User: My target is methylated-DNA--[protein]-cysteine S-methyltransferase from Armatimonadota: MDELWELVKKIPRGRVAAYGALGAALSRPVSGYLVGRMMANCPPDVPWWRVVDRHGKMVVAKRDPVAAETQRRRLENEKTEMADEDTVSPSAFIDPDLL

The starting antibody Fv is: VH: QVQLVQSGAEVKKPGSSVKVSCKASGYTISDYLSHWVRQAPGQGLEWIGYIIPVVSYTEYNQKFKDKATITADESTNTAYMELSSLRSEDTAVYYCARGDEYDYYWGQGTLVTVSS VL: DIQMTQSPSTLSASVGDRVTITCSASSSVSYVHWYQQKPGKAPKLLIYTTNNLQSGVPARFSGSGSGTEFTLTISSLQPDDFATYYCHQTLGNRYTFGQGTKVEVK

This is the structural model for those sequences.
């Protein structure tokens, strides 16, 4: 779990990474689904709002609409480039392997 | 085809412990969460906890934190739950389940009876 | 902890009846799941994320609600529907089930 937290902490302000890309970058690779399950336990100092699906969608909305609104607001405050109201632009993505 | 096969029923004395097994087939347990849920006779479902086997991370319902220990063995594709310091109130059917995003795949249940 | 309280605890009904089961959360949740359980069997998912029918579940089952109030409806009860029903919430890592609603023959 700690490896995931340290990787997510390296995502710059205004940028995002996909669940699947984070999972593939771990020393023991895991699916994006499993990364999503791990993120449900993330510590308060981990920038969880910078993690979205490969299409730029805030999939936490399926579990917790309040968290999804918080995520959208925090991304907006960080000036993250959006493709539309609910979709992060491809230009905002980083490759976690480069972190 | 996803299947979860649990160990057989147990009759235990108060103060003893029991370890229930849950062998998975049709998937690799390291790819998913394994949950444990109990149901006392005539009562509802209670979530006990889960394990994320790939990282050996466990999370427990506070009620069961000092009662249950959840482990997994990737080499045998099997999850385990051990209950300690058994009391008559621990008499229940115990289920393992694979957590999916919105669903569970359930084992058949294991009856643990605690009696003098 | 988010308490999930189902109403009624027991419901007597006849084949063909419209059955409504409610689930109240002690604080707001994003959605609930609904499970059916028959004696001696593991629970079976009927509805996920409040209103989505699980594959193979008959169309007579439906779910609705938001915030703290959620409803499972069976539009025309069938003999196979006599069972106990549970609502279930998974907000964060705090998992809770409702106490169950037994639907039995009138």
């Amino acid at each position: 779990m700690d490896e995931l937290w340290e990787l997510v902490k390296k995502i710059p302000r205004g940028r995002v990474a996909a669940y699947g890309a984070l999972g593939a970058a771990l020393s023991r690779p895991v699916s994006g689904y499993l990364v999503g399950r791990m993120m449900a336990n993330c510590p308060p100092d981990v920038p969880w709002w910078r993690v979205v699906d490969r299409h730029g969608k805030m999939v936490v909305a399926k579990r917790d609409p309040v968290a999804a609104e918080t995520q959208r607001r925090r991304l907006e405050n960080e000036k993250t480039e959006m493709a539309d109201e609910d979709t992060v632009s491809p230009s905002a993505f980083i490759d976690p392997d480069l972190l | 085809q996803v299947q979860l096969v649990q160990s057989g029923a147990e009759v235990k004395k108060p103060g003893s412990s029991v370890k229930v097994s849950c062998k998975a087939s049709g998937y690799t347990i390291s790819d998913y969460l394994s949950h444990w849920v109990r149901q006392a006779p005539g009562q509802g479902l209670e979530w006990i906890g889960y394990i994320i086997p790939v990282v050996s991370y466990t999370e427990y319902n506070q009620k069961f934190k000092d009662k249950a220990t959840i482990t997994a063995d990737e080499s045998t594709n099997t999850a385990y739950m051990e209950l300690s310091s058994l009391r008559s109130e621990d008499t229940a059917v115990y289920y393992c389940a694979r957590g999916d995003e919105y669903d569970y795949y359930w084992g058949q249940g294991t009856l643990v009876t605690v009696s003098s | 902890d988010i308490q999930m309280t189902q109403s009624p605890s027991t419901l007597s009904a006849s084949v063909g009846d419209r059955v409504t089961i409610t689930c109240s959360a002690s604080s707001s949740v994003s959605y609930v799941h609904w499970y059916q359980q028959k004696p001696g069997k593991a629970p079976k998912l009927l509805i996920y994320t409040t209103n989505n029918l699980q594959s193979g579940v008959p169309a007579r089952f439906s779910g609705s609600g938001s915030g703290t109030e959620f409803t499972l409806t069976i539009s025309s009860l069938q003999p196979d529907d006599f069972a106990t029903y549970y609502c279930h919430q998974t907000l964060g890592n705090r998992y809770t089930f409702g106490q169950g609603t037994k639907v039995e023959v009138k």

How does it sit?

Advisor: All structures and binding outcomes here are computed, not measured. H: and L: mark the binder's heavy and light chains, target residues have no prefix, and numbering runs sequentially along each chain.

CDR-H1 rests against Tyr33 and Arg37. CDR-H2 covers Met1, Arg28, Val30, Met38 and Asn41, while framework H:Glu74 forms a salt bridge with Arg28. CDR-L1 lies along Lys62 to Pro65, and CDR-L3 reaches Arg37, Asn41 and Asp64.

User: What does H:Gly99→Asp do?

Advisor: This CDR-H3 glycine only grazes Tyr33. With aspartate, the modelled interface improves, and the mutant becomes the incumbent, the design that further edits build on. It hydrogen-bonds to Tyr33 and forms a salt bridge with Arg37, probably supplying a polar partner that glycine cannot.

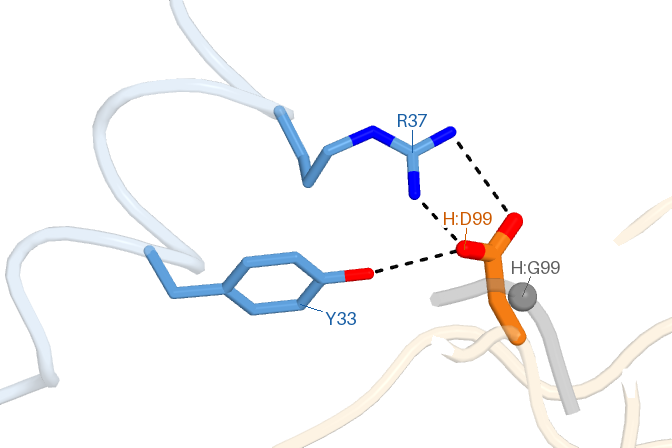
H:Gly99→Asp is shown with Tyr33 and Arg37, the old residue gray, the new orange and the target's blue. Only one of the repeated predictions is pictured each time, with dashes for its possible hydrogen bonds; the text counts only contacts that most of the models share.

User: And H:Thr58→Ile?

Advisor: This CDR-H2 threonine has no lasting target contact. Predicted binding is essentially unchanged, so the incumbent stays. Isoleucine does not engage the target either.

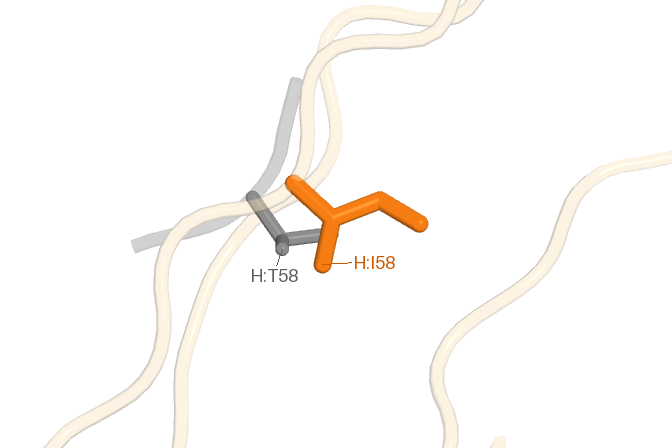
H:Thr58→Ile has no target residue near enough to draw.

User: What about H:Asp31→Asn?

Advisor: The CDR-H1 aspartate brushes Leu34. The edit is predicted to weaken binding. Asparagine skims Pro29, Val30 and Leu34, which does not explain the decline.

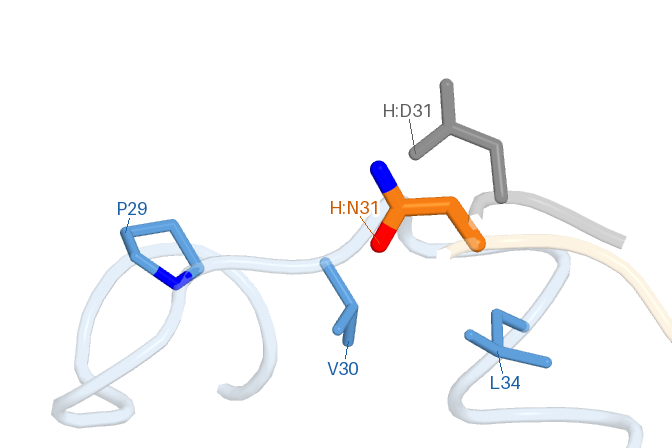
H:Asp31→Asn appears with Pro29, Val30 and Leu34.

User: How does H:Leu33→Trp/H:Tyr57→His/L:Ser30→His fare?

Advisor: The leucine rests on Arg37, the tyrosine meets Met1 and Asn41, and the serine hydrogen-bonds to Arg63's backbone. Predicted binding is much weaker. No reliable pose emerges, and no single edit can be blamed.

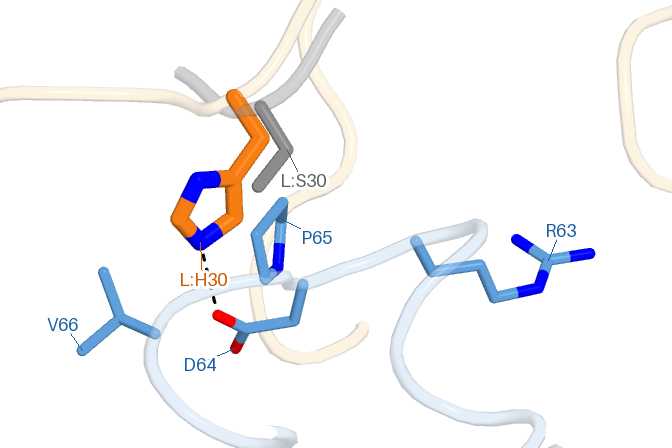
L:Ser30→His appears with Arg63, Asp64, Pro65 and Val66.

User: And H:Tyr32→Ser/H:Ile52→Tyr/H:Asp100→Leu?

Advisor: The tyrosine leans on Tyr33, which the aspartate grazes, and the isoleucine sits against Leu34 and Met38. This mutant is expected to be a far weaker binder. Its placement is too uncertain to show why.

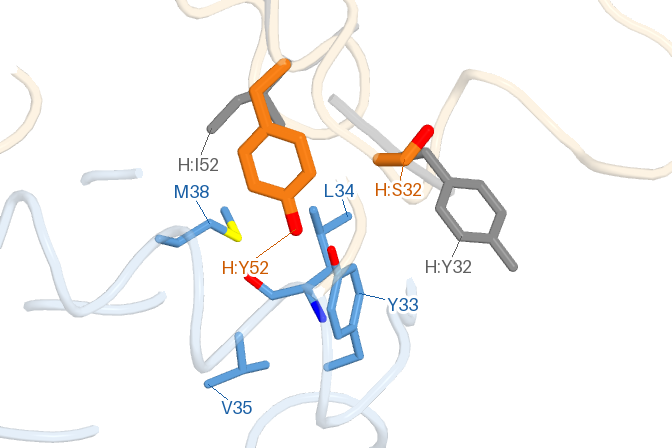
H:Ile52→Tyr/H:Tyr32→Ser is overlaid on the earlier pose with Tyr33, Leu34, Val35 and Met38.

User: What of H:Tyr32→Phe/H:Tyr57→Arg/H:Tyr102→Met?

Advisor: The first tyrosine contacts Tyr33, the second Met1 and Asn41, and the third just reaches Lys62. The modelled interface deteriorates sharply, leaving no trustworthy pose to interpret.

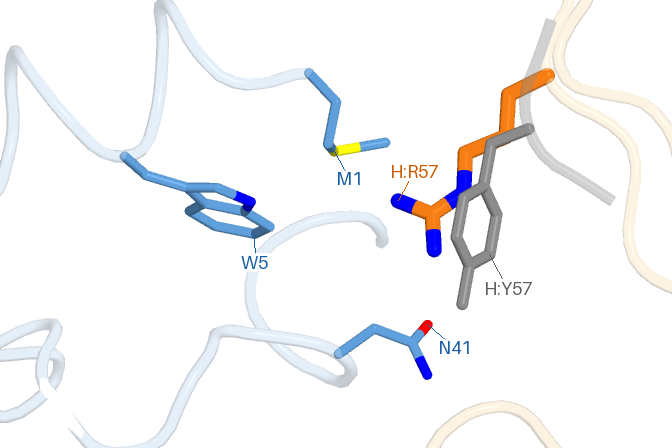
H:Tyr57→Arg is drawn with Met1, Trp5 and Asn41.

User: What happens with H:Glu59→Tyr/L:Tyr31→Glu/L:Leu91→Gly?

Advisor: The glutamate has no stable contact, the tyrosine lies against Lys62 and Arg63, and the leucine against Asp64. Predicted binding is stronger, and all three edits join the incumbent. The new residues only brush Asn41, Lys62 and Arg63, respectively. Hydrogen bonds form from H:Tyr57 to Asn41, H:Asp99's backbone to Tyr33 and L:Ser30 to Lys62's backbone, while CDR-L3 loses those to Arg37. Glutamate may suit the basic Lys62 and Arg63, but its contribution is not isolated.

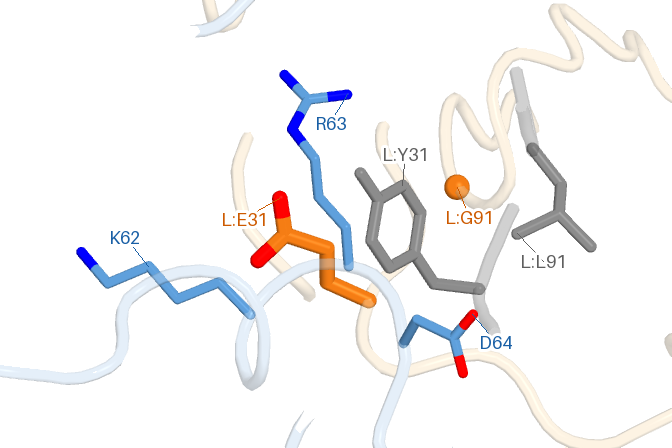
L:Tyr31→Glu/L:Leu91→Gly appears with Lys62, Arg63 and Asp64.

User: And H:Asp31→Val/H:Tyr32→Phe/H:Asp99→Tyr?

Advisor: H:Asp31 skims Tyr33 and Leu34, H:Tyr32 rests on Tyr33, and H:Asp99 bonds with Tyr33 and Arg37. The combination is predicted to weaken binding greatly. Losing H:Asp99's carboxylate may matter, but there is no dependable pose to check.

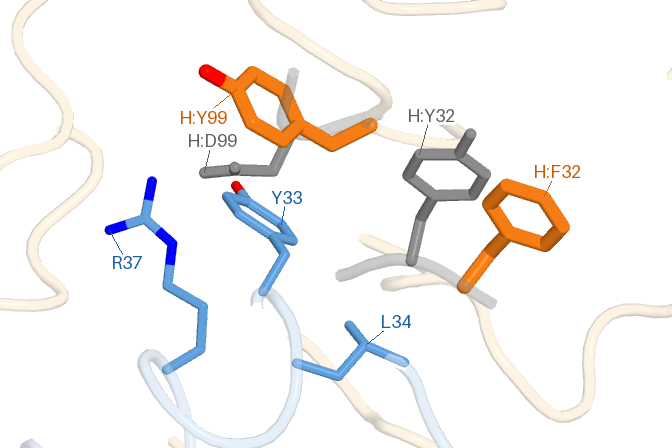
H:Asp99→Tyr/H:Tyr32→Phe is shown with Tyr33, Leu34 and Arg37.

User: What does H:Tyr57→Trp do?

Advisor: This CDR-H2 tyrosine lies against Met1 and Asn41, hydrogen-bonding to the latter. The modelled interface deteriorates severely. Tryptophan keeps Met1 but trades Asn41 for Trp5 and Met38, while H:Tyr50 loses its Asn41 bond and H:Tyr32 leaves Tyr33. The larger ring probably unsettles the surrounding fit.

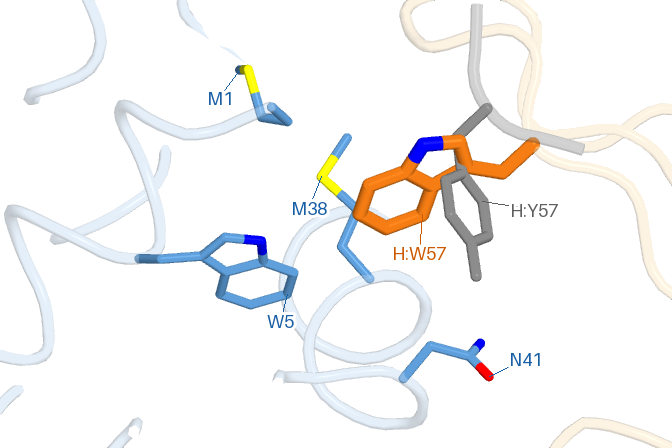
H:Tyr57→Trp appears with Met1, Trp5, Met38 and Asn41.

User: How about H:Tyr32→Val/H:Asp99→Glu/L:Gly92→Asp?

Advisor: The tyrosine contacts Tyr33, the aspartate bonds with Tyr33 and Arg37, and the glycine grazes Arg63. Predicted binding is far weaker. Glutamate keeps both partners, but valine merely brushes Leu34, L:Asp92 finds no steady partner, and L:Thr90 loses its hydrogen bond to Arg63. Those losses may be responsible, though the edits cannot be separated.

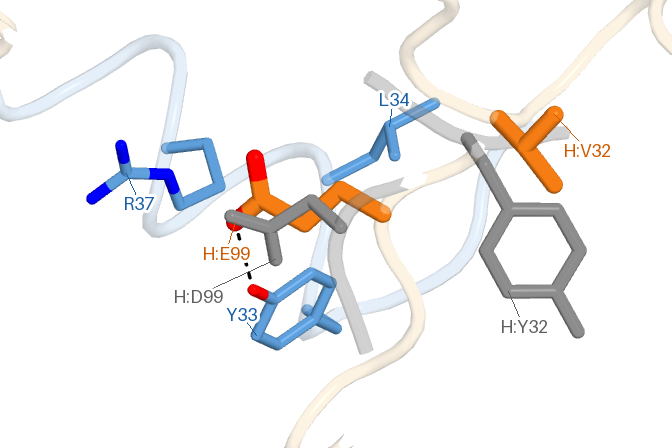
H:Asp99→Glu/H:Tyr32→Val is drawn with Tyr33, Leu34 and Arg37.

User: And H:Asp99→Ile/H:Tyr102→Met/L:Asn93→Trp?

Advisor: The aspartate holds Tyr33 and Arg37, the tyrosine has no lasting contact, and the asparagine touches Ala40 and hydrogen-bonds to Asn41. This mutant is expected to be a much weaker binder and cannot be placed reliably. Replacing polar partners with hydrophobic bulk is one possible cause.

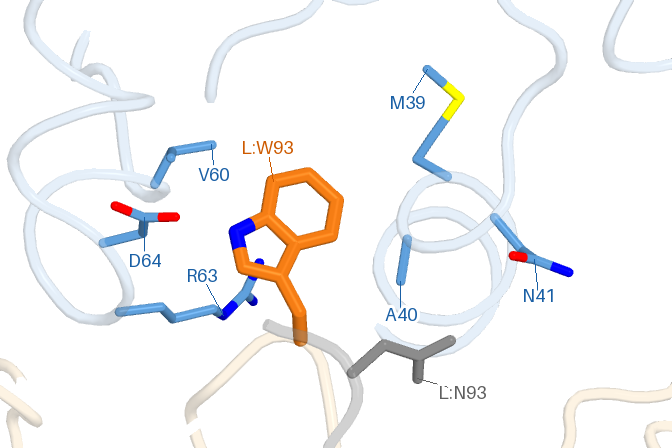
L:Asn93→Trp appears with Met39, Ala40, Asn41, Val60, Arg63 and Asp64.

User: What does H:Asp31→Asn do on this incumbent?

Advisor: Here the aspartate lightly touches Tyr33 and Leu34. Predicted binding is again weaker. Asparagine gains a hydrogen bond to Pro29's backbone, but other residues lose contacts with Tyr33, Asn41 and Val30, perhaps outweighing it.

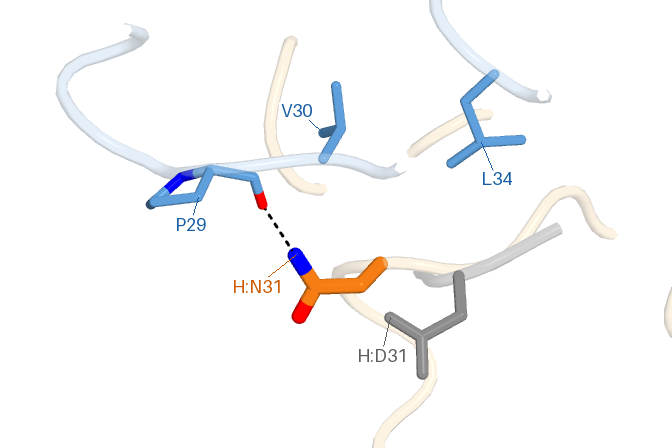
H:Asp31→Asn is shown with Pro29, Val30 and Leu34.

User: What about H:Tyr57→Glu/L:Ser30→Arg/L:Asn93→Gly?

Advisor: The tyrosine and asparagine hydrogen-bond to Asn41, and the serine to the backbone of Ala61 and Lys62. The modelled interface deteriorates. Glutamate retains only Met1, arginine skims Val60, Pro65 and Ala68, and glycine hardly reaches Ala40 and Asn41. A new bond from L:Arg94 to Asn41 apparently cannot replace those lost.

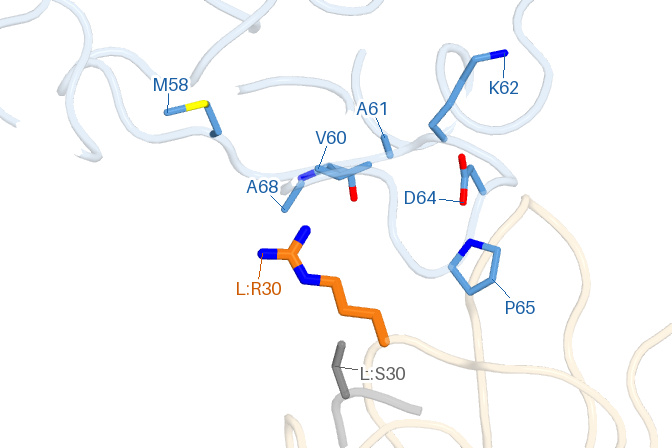
L:Ser30→Arg appears with Met58, Val60, Ala61, Lys62, Asp64, Pro65 and Ala68.

User: And H:Thr58→Ile on this incumbent?

Advisor: The threonine still has no stable contact. This time the edit is predicted to weaken binding. Isoleucine also stays clear, so the effect seems indirect: despite some new packing elsewhere, H:Tyr50 loses its Asn41 bond, H:Tyr57 its Asn41 packing and H:Tyr32 its Tyr33 packing.

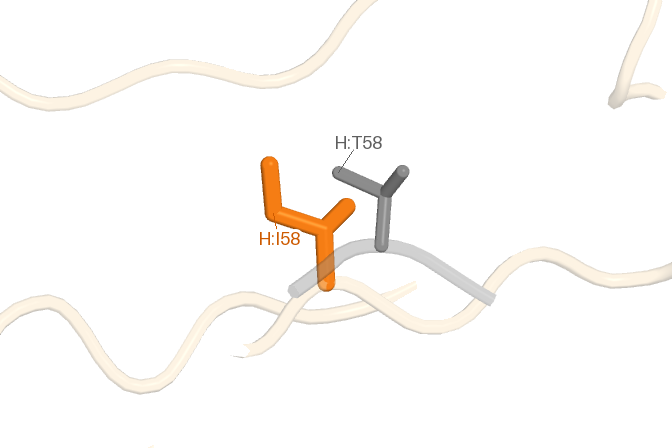
H:Thr58→Ile is shown with no target residue in drawing range.

User: How does H:Tyr57→Phe fare?

Advisor: The tyrosine rests on Met1 and Asn41 and hydrogen-bonds to Asn41. The mutant is expected to be a stronger binder and becomes the incumbent. Phenylalanine keeps both packing contacts without the bond, suggesting that ring fit matters more than the hydroxyl. L:Tyr95 regains its Arg37 bond, yet H:Tyr32 leaves Tyr33 and H:Asp99 loses its salt bridge and backbone bond, so contacts explain the gain only partly.

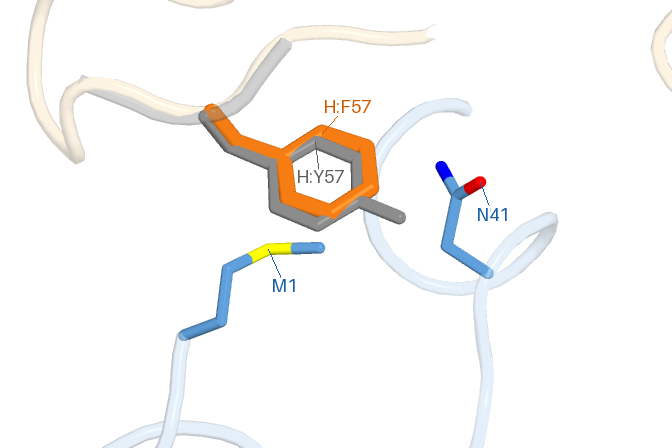
H:Tyr57→Phe appears with Met1 and Asn41.

User: What of H:Tyr50→Leu/H:Val54→Ile/L:Gly91→Asn?

Advisor: The tyrosine hydrogen-bonds to Asn41, the valine contacts Val30 and bonds through its backbone to Arg28, and the glycine grazes Arg63. Predicted binding is much weaker. Asparagine bonds to Arg63's backbone, but leucine loses Asn41 and isoleucine keeps only its Arg28 packing. The CDR-H2 losses may together dominate.

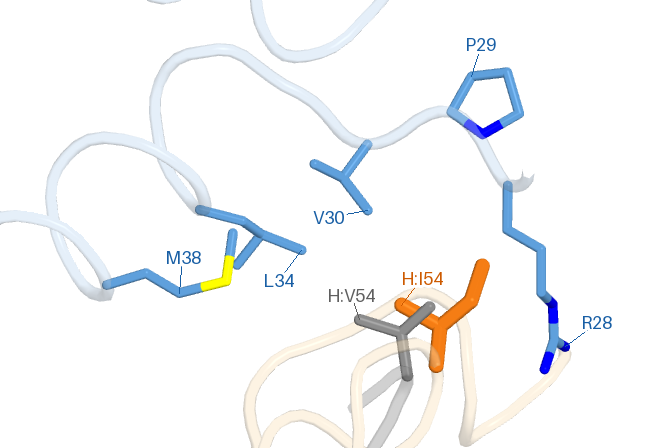
H:Val54→Ile is drawn with Arg28, Pro29, Val30, Leu34 and Met38.

User: And H:Asp31→Phe/H:Leu33→Tyr/L:Ser30→Ile?

Advisor: The aspartate brushes Leu34, the leucine rests on Arg37, and the serine bonds to Ala61's backbone. The modelled interface deteriorates greatly. The pose moves, with phenylalanine on Val30, tyrosine on Leu34 and Arg37, and isoleucine on Arg63 and Asp64. H:Asp99 regains its salt bridge, but hydrogen bonds to Ala61, Arg28 and Tyr33 are lost. The combined bulk may displace the binder.

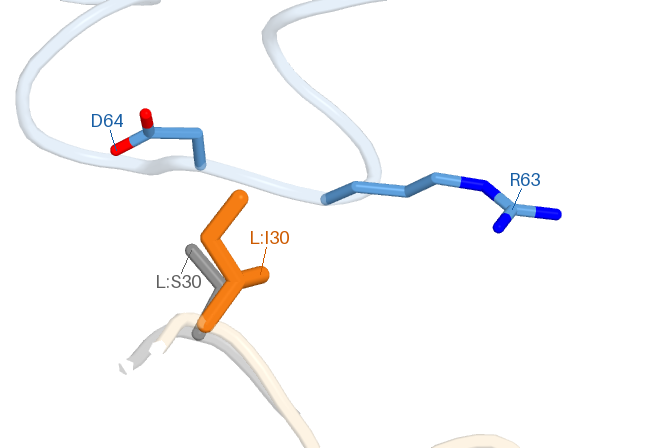
L:Ser30→Ile appears with Arg63 and Asp64, the old binder overlaid on the new pose.

User: What does L:Tyr95→Asn do?

Advisor: This CDR-L3 tyrosine hydrogen-bonds to Arg37 and Arg63. The edit is predicted to weaken binding severely. Asparagine scarcely reaches Arg37 and is probably too short to bridge the arginines.

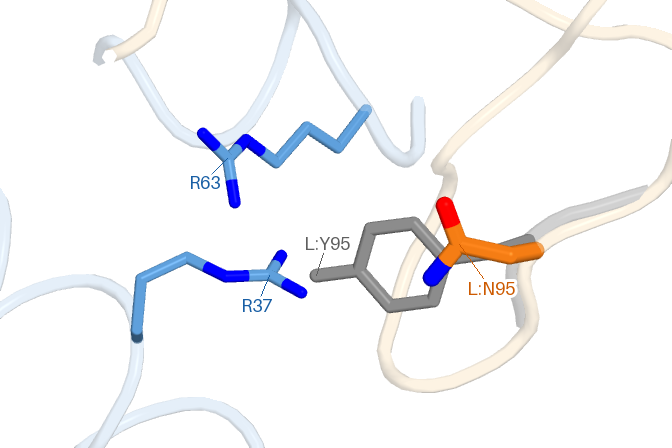
L:Tyr95→Asn is shown with Arg37 and Arg63.

User: Which design comes out best?

Advisor: The incumbent, H:Tyr57→Phe/H:Glu59→Tyr/H:Gly99→Asp/L:Tyr31→Glu/L:Leu91→Gly, has a confidently modelled interface and is expected to be a far stronger binder than the start.

Its sequence is: VH: QVQLVQSGAEVKKPGSSVKVSCKASGYTISDYLSHWVRQAPGQGLEWIGYIIPVVSFTYYNQKFKDKATITADESTNTAYMELSSLRSEDTAVYYCARDDEYDYYWGQGTLVTVSS VL: DIQMTQSPSTLSASVGDRVTITCSASSSVSEVHWYQQKPGKAPKLLIYTTNNLQSGVPARFSGSGSGTEFTLTISSLQPDDFATYYCHQTGGNRYTFGQGTKVEVK

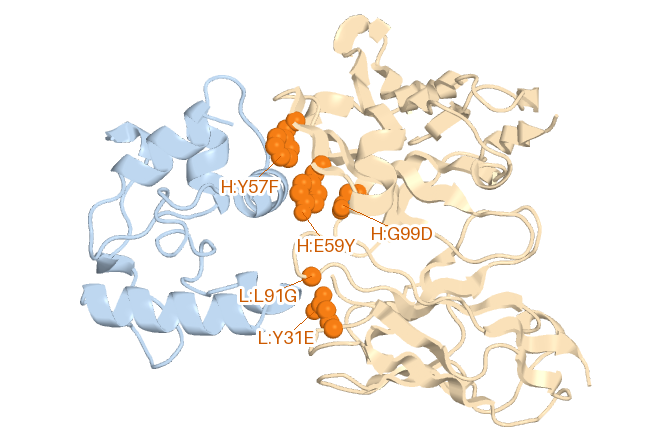
The final complex shows the target pale blue, the binder pale orange and the changed side chains as orange spheres.

User: What does this target want from a binder?

Advisor: Single edits give the clearest lessons. The predictions favor H:Asp99 over glycine as a polar partner for Tyr33, though its Arg37 salt bridge does not persist. Against Met1 and Asn41 they favor the plain ring of H:Phe57, and between Arg37 and Arg63 the long, hydrogen-bonding L:Tyr95.

With less direct support, they favor aliphatic H:Leu33 on Arg37, and H:Ile52, H:Val54 and H:Val55 across the hydrophobic Met1, Val30, Leu34 and Met38. H:Tyr50 and L:Asn93 supply hydrogen bonds to Asn41, acidic H:Glu74 pairs with Arg28, and small, polar L:Ser30 meets the target backbone. H:Tyr59, L:Glu31 and L:Gly91 are supported only as a group.

The predictions argue against enlarging H:Phe57 to tryptophan, shortening L:Tyr95 to asparagine or replacing H:Asp31 with asparagine. They also usually disfavor changing several contact residues at once, as new contacts often come at the cost of existing ones.